# Shaping a minibinder against thioredoxin

Target, thioredoxin: MKLLKFKQNNCTPCKMVDQFIVEDLKTDADETLILFSGDKRADELAAKYGVMQTPTLVLVGDNEEVIDIVRGVGQAKIRGIFEKRGLI

Starting minibinder: SQAALEAMRKMLIKEAKSAIKAAKILKKFPGVDLKKAKKHLKILKKALKELKNADANDDDFEDTLMDYQQRVHFVIGYLSQEFKKIANN

Predicted complex (target, then binder):
């Protein structure tokens, strides 16, 4: 399993989530994907998993299946998807 | 504060309206993925409607504004990148 974190530049909610993950959970996602920055792979993965807002966390299985998605800044749900990944 | 949230609502409505105009312009360019542009335009139109109709007395008012902020700013990011592609070609 991999936990993907989708964000964009100049995104206050993204900064809030980053701070919570680093300072409270003391970890990070497996990959951080910055959208609309010229990184084609990040934009393609966002389209693949239907990411239409940032921040968004996507837990992906070994066969690229979506296991869970957390949208927005809700700390309880963010903690939950990190627990599902086994990072905390 | 309630006054800060109402100022945020007003700013988001203005941003959504501006983004809607930009999305409509984008749809007219050759080579644009029209299906994707229409999808993003629908998101903006829904956001504008919901921002205008949100009830400041609802317990979830701030969460609603933050949710539509995230959706509107996502589409602005998409539009910015698409116009940059057009300008560079």

All structures and binding outcomes described here were computed, and none was measured.

## Helix 3 and its neighbors on helix 2

The first step, K39D+M66I, put predicted affinity below that of the parent, the starting design. Binder K39 had lain against target M52, and binder M66 against target M16 and V73. Shorter side chains may have lost that reach, but the variant had no reliable pose to inspect.

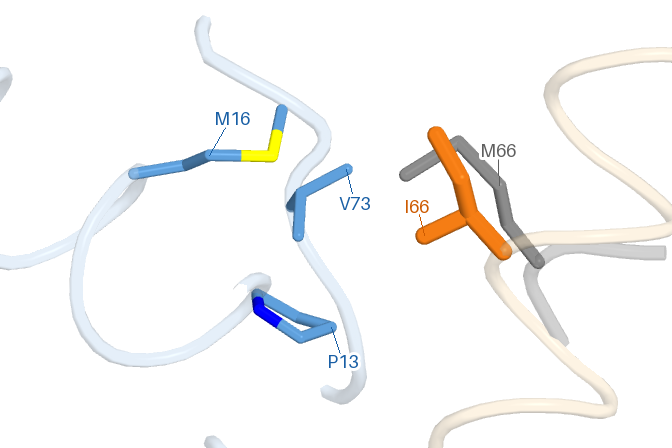
M66I near target P13, M16 and V73, with the old side chain gray, the new one orange and target residues blue. Here and below, any dashes link polar atoms that lie close in one sampled model; the text follows the consensus of the predictions, so the two can differ.

Q69N+Q81F was probably a worse binder, by prediction. Binder Q69 had grazed target P13, while Q81 rested on target F36 and hydrogen-bonded to target D43. A phenylalanine side chain cannot make that bond, though the uncertain pose left the cause open.

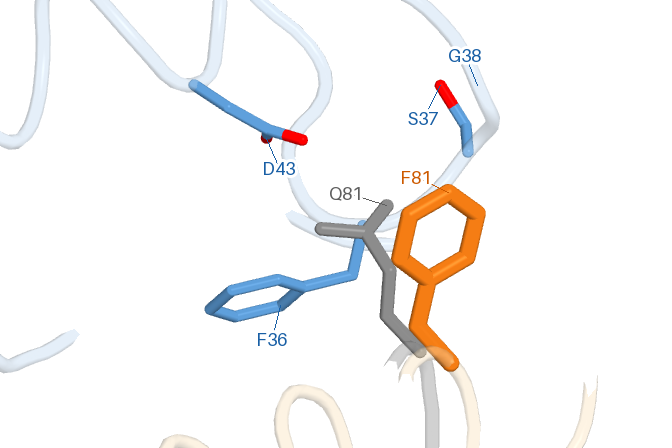
Q81F near target F36 and D43.

For Q70T+H73E, the modelled interface was far better than the parent's. Binder T70 kept the contact with target P13 and the hydrogen bond to Q53, and added packing on T54. Binder E73 kept the backbone hydrogen bond to target Q8 and also reached P13. Threonine offers a hydroxyl and a methyl close to the helix, which may suit this partly polar spot, although neither mutation was tested alone. This became the parent.

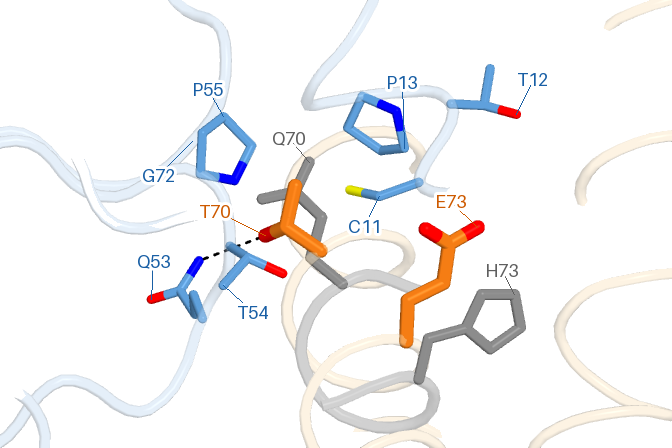
Q70T+H73E near target P13, Q53 and T54.

When D67A+T70S was introduced, the complex was predicted to be weaker. Binder A67 lost the hydrogen bond to target Q53. Serine, lacking threonine's methyl, bonded to the backbone of target T54 but gave up T70's packing and its bond to Q53. Binder E73 also left target P13. A new bond from binder R71 to target Q53 apparently did not compensate.

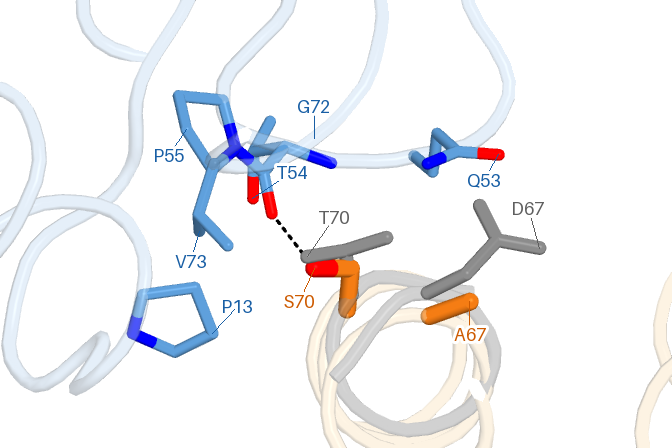
D67A+T70S near target P13, Q53 and T54.

## The middle of helix 3 and the packing around it

After F74L, predicted affinity stood far below the parent's. Binder F74 had nestled among target L35, F36, V51, M52 and Q53, and the variant could not be placed with confidence. Leucine is also hydrophobic, so this single mutation suggested that the site needed the size and flat shape of the ring.

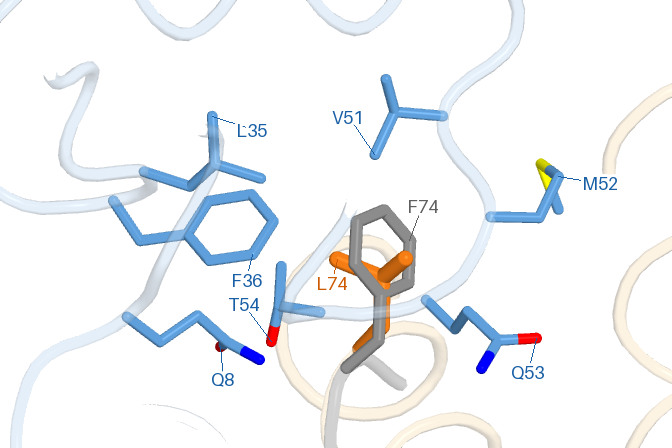
F74L near target L35, F36, V51, M52 and Q53.

Q69T+T70Q was modelled as probably a much worse binder, with no dependable pose. It shortened the binder side chain on target P13 and restored glutamine at position 70. Losing threonine's fit against target T54 was a plausible cause, but Q69T may have contributed.

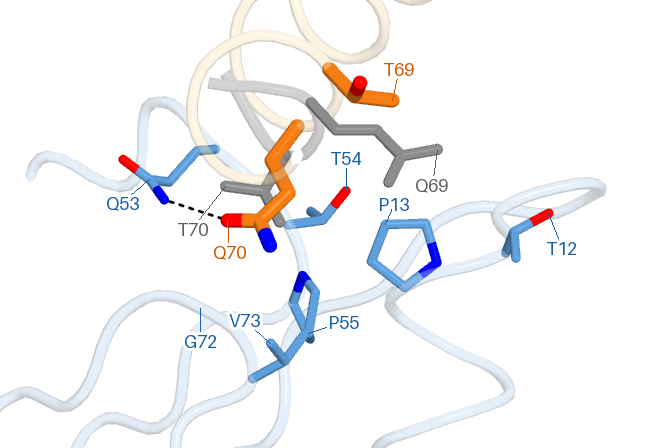
Q69T+T70Q near target P13, Q53 and T54.

The computed interface for I43V+R71F was far poorer than the parent's. Binder V43 only brushed target M52, where isoleucine had packed. Binder F71 covered target M52 as well as Q53, which arginine had already contacted, but binder D67 lost its hydrogen bond to Q53. A nonpolar ring may have disturbed the polar surroundings of that glutamine.

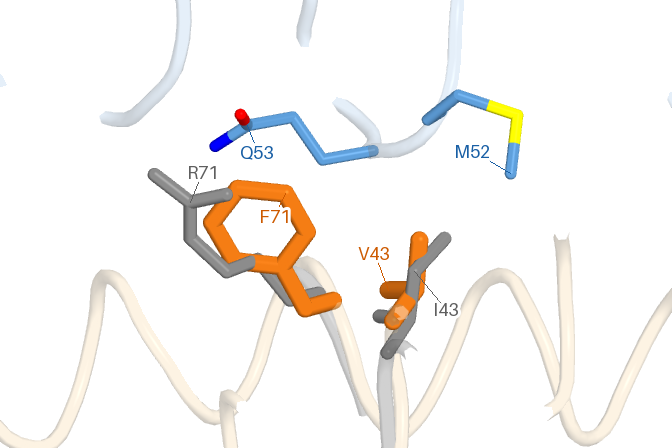
I43V+R71F near target M52 and Q53.

With A22S+Q69L, the predicted complex was tighter. Binder position 22, on helix 1, made no lasting target contact before or after. Binder L69 lay on target P13 as glutamine had, and its nonpolar side chain may have matched the proline ring better. Both mutations were carried forward.

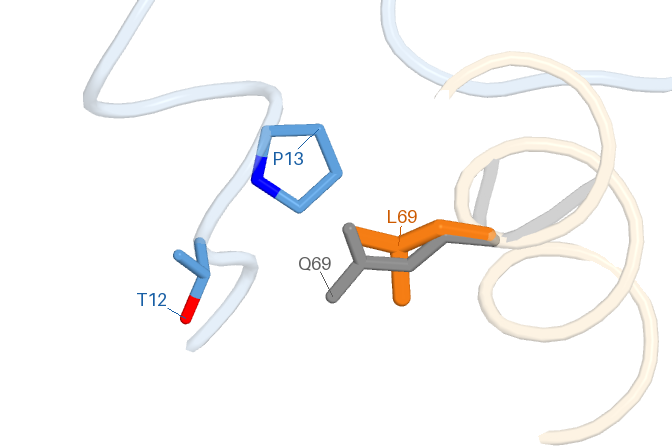
Q69L near target T12 and P13.

Predicted affinity after I43V+V72I stood above the parent's, and the pair was kept. Binder position 43 skimmed target M52 before and after, position 72 had no steady target contact, and binder E73 lost its packing on target P13. These contacts did not explain the gain. Since I43V was tolerated here, R71F became the likelier cause of the earlier loss.

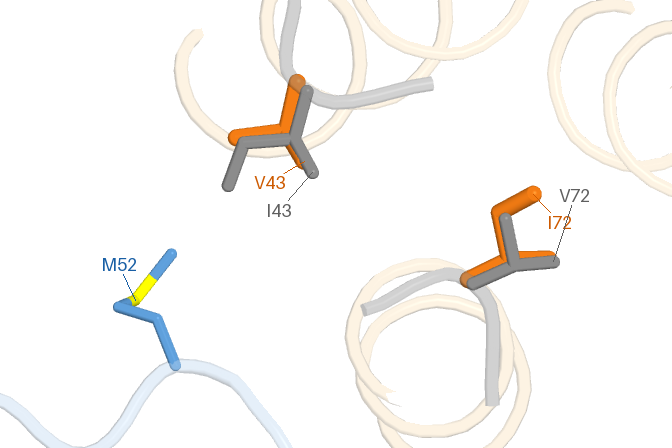
I43V+V72I, with target M52 shown.

## The flanks of the interface

M66K+D67E was probably a far worse binder, according to the model. Binder E67 preserved the hydrogen bond to target Q53, whereas K66 kept methionine's contact with target V73 but lost M16. Placing a charge on this hydrophobic patch was the likelier problem, though it was not isolated.

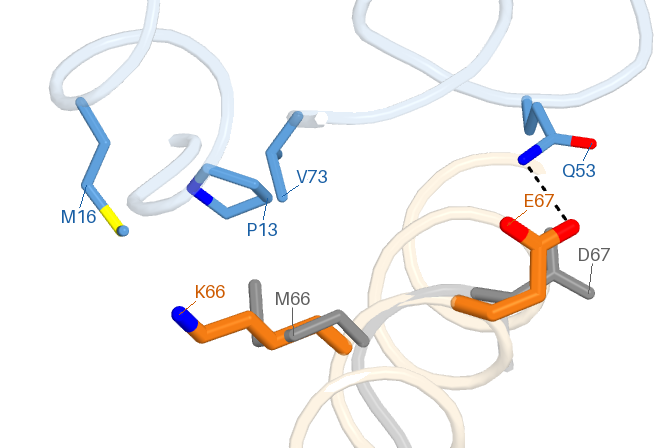
M66K+D67E near target M16, Q53 and V73.

For K39E+L69V, the predicted interface was worse than the parent's. Binder E39 still met target M52, and V69 still met target P13, so the contacts gave no explanation. Either the reversed charge or the smaller side chain could have mattered.

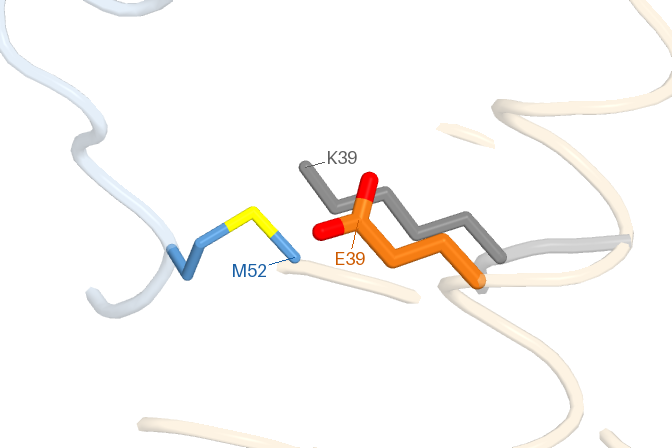
K39E near target M52.

When V43A was introduced, the modelled complex was weaker. Like valine, binder A43 made only glancing contact with target M52. Binder M66 even gained packing on target P13, and F74 on target T54, so additional contacts did not guarantee improvement. Alanine may have supported the binder's own helix packing less well.

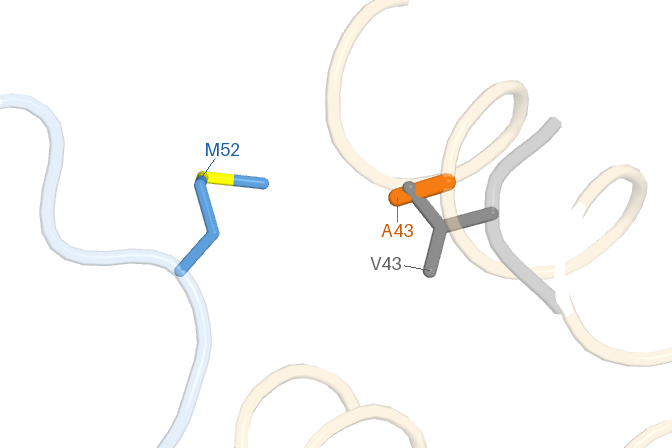
V43A near target M52.

After L69M+Q81E, predicted affinity fell below the parent's. Binder M69 stayed on target P13 and E81 on target F36, but the hydrogen bond to target D43 disappeared. Glutamine's amide can donate a hydrogen bond to aspartate, whereas charged glutamate cannot and would tend to repel it. That suggested a cause without clearing L69M.

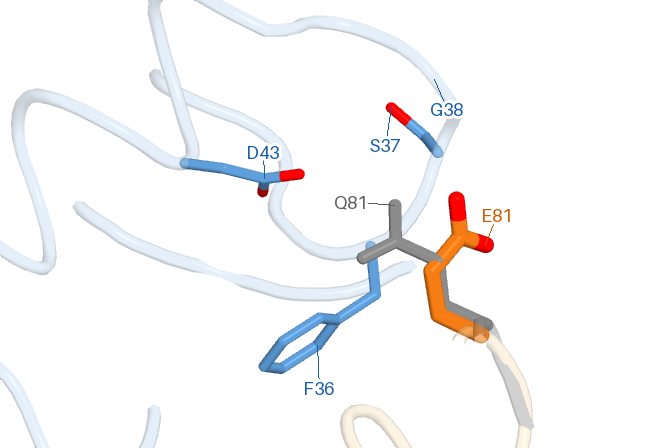
L69M+Q81E, showing position 81 near target F36 and D43.

## The faces around target M52 and P13

V43F+F74V was predicted to be a much worse binder and gave no trustworthy pose. It put a ring at binder position 43, at the edge of target M52, and removed the ring lying among target L35, F36 and V51. The loss agreed with the F74L result, although crowding by F43 may have added to it.

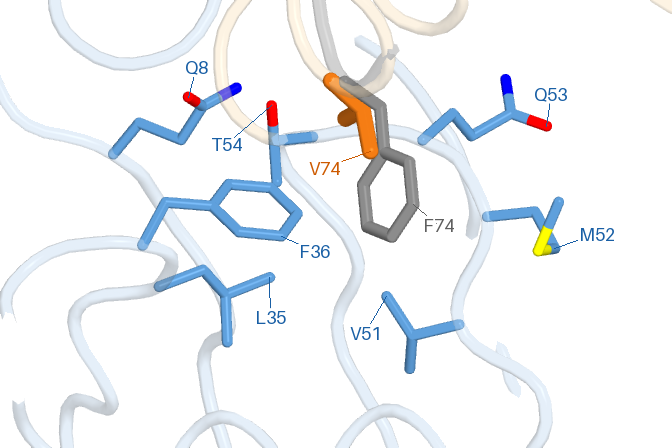
F74V, laid onto the parent's pose, near target L35, F36, V51 and M52.

The modelled interface for L69Y was better than the parent's. Leucine had contacted only target P13, while tyrosine packed on both T12 and P13 and hydrogen-bonded to T12. Binder M66 and E73 also gained contact with target P13. An aromatic ring with a polar tip seemed well suited to a proline beside a threonine. This mutation, tested alone, was carried forward.

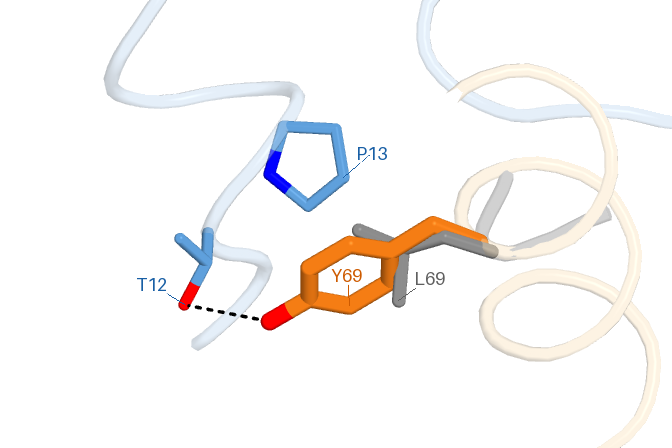
L69Y near target T12 and P13.

With T70M+Y78W, the predicted complex was far weaker. Binder W78 stayed on target F36. Binder M70 kept packing on target P13 and T54 and reached G72, but lost the hydrogen bond to Q53 and a backbone-to-backbone bond that the parent made with T54. Binder M66 also left target M16 and V73, and D67 lost its bond to Q53. The added bulk may have shifted the helix.

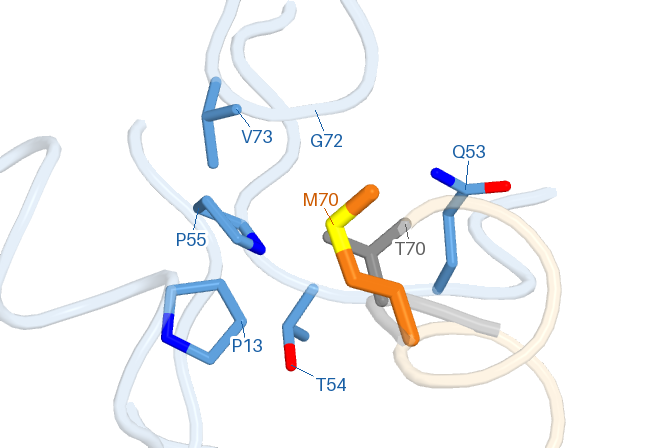
T70M near target P13, Q53, T54 and G72.

Predicted affinity after T70K+F74L stood far below the parent's, and the pose was unresolved. The pair replaced the compact binder threonine at target Q53 and T54 with a long, charged chain, and again removed the ring beside target F36. Because F74L alone had already been damaging, this step revealed little about lysine.

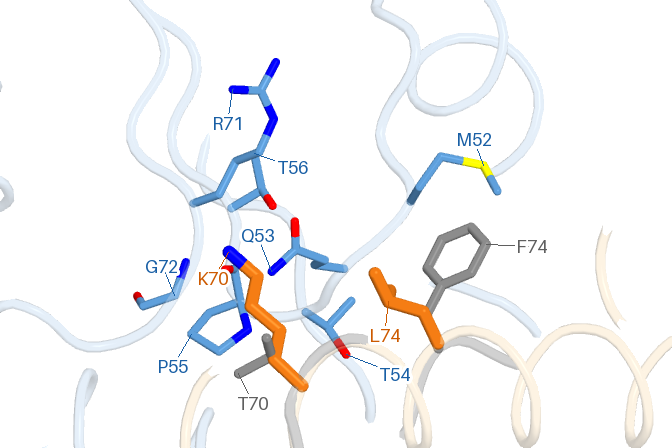
T70K+F74L, laid onto the parent's pose, near target M52, Q53 and T54.

H40W was probably a neutral change, by prediction, and was not kept. Tryptophan at binder position 40 lay against target M52 just as histidine had. The larger ring found no new partner, suggesting room at this edge but little reward for filling it.

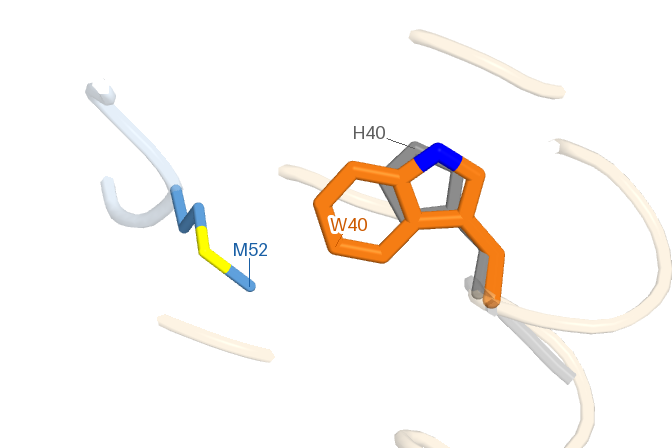
H40W near target M52.

## What thioredoxin wants from a binder

The best design overall came from the L69Y step and differed from the start by A22S+I43V+Q69Y+Q70T+V72I+H73E. It had a confidently modelled interface and was predicted to bind far better than the starting design.

Its sequence: SQAALEAMRKMLIKEAKSAIKSAKILKKFPGVDLKKAKKHLKVLKKALKELKNADANDDDFEDTLMDYYTRIEFVIGYLSQEFKKIANN

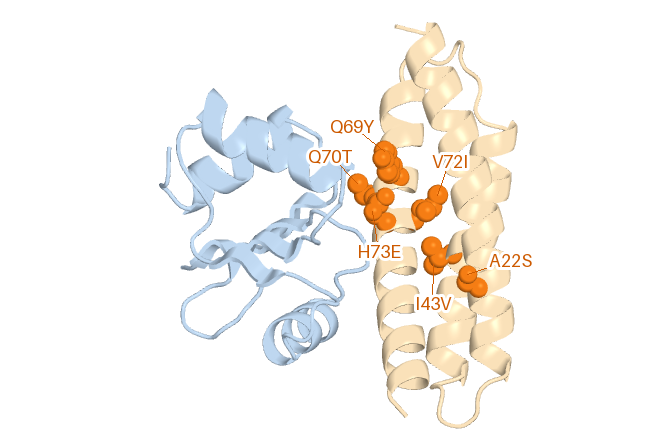
The final complex, with the target pale blue, the binder pale orange and side chains that differ from the start as orange spheres.

Binder helix 3 carried most of the interface. The predictions favored phenylalanine at binder position 74, against the largely hydrophobic patch of target L35, F36, V51 and M52, and tyrosine at 69, against target T12 and P13. These preferences had the most direct support, since each was tested by a single mutation.

Evidence from paired mutations favored compact, polar threonine at binder position 70, beside target Q53 and T54, together with E73 by target Q8 and P13. It also favored keeping hydrophobic M66 on target M16 and V73, polar D67 and R71 around target Q53, and a hydrogen-bond donor such as Q81 facing target D43. Binder Y78 covered target F36, and H40 on helix 2 met target M52, where a larger ring added nothing.

The predictions argued against shrinking binder F74 or trimming V43 to alanine. More tentatively, they disfavored long side chains at binder position 70, a charge at 66, a nonpolar ring at 71, and acidic residues at 39 or 81.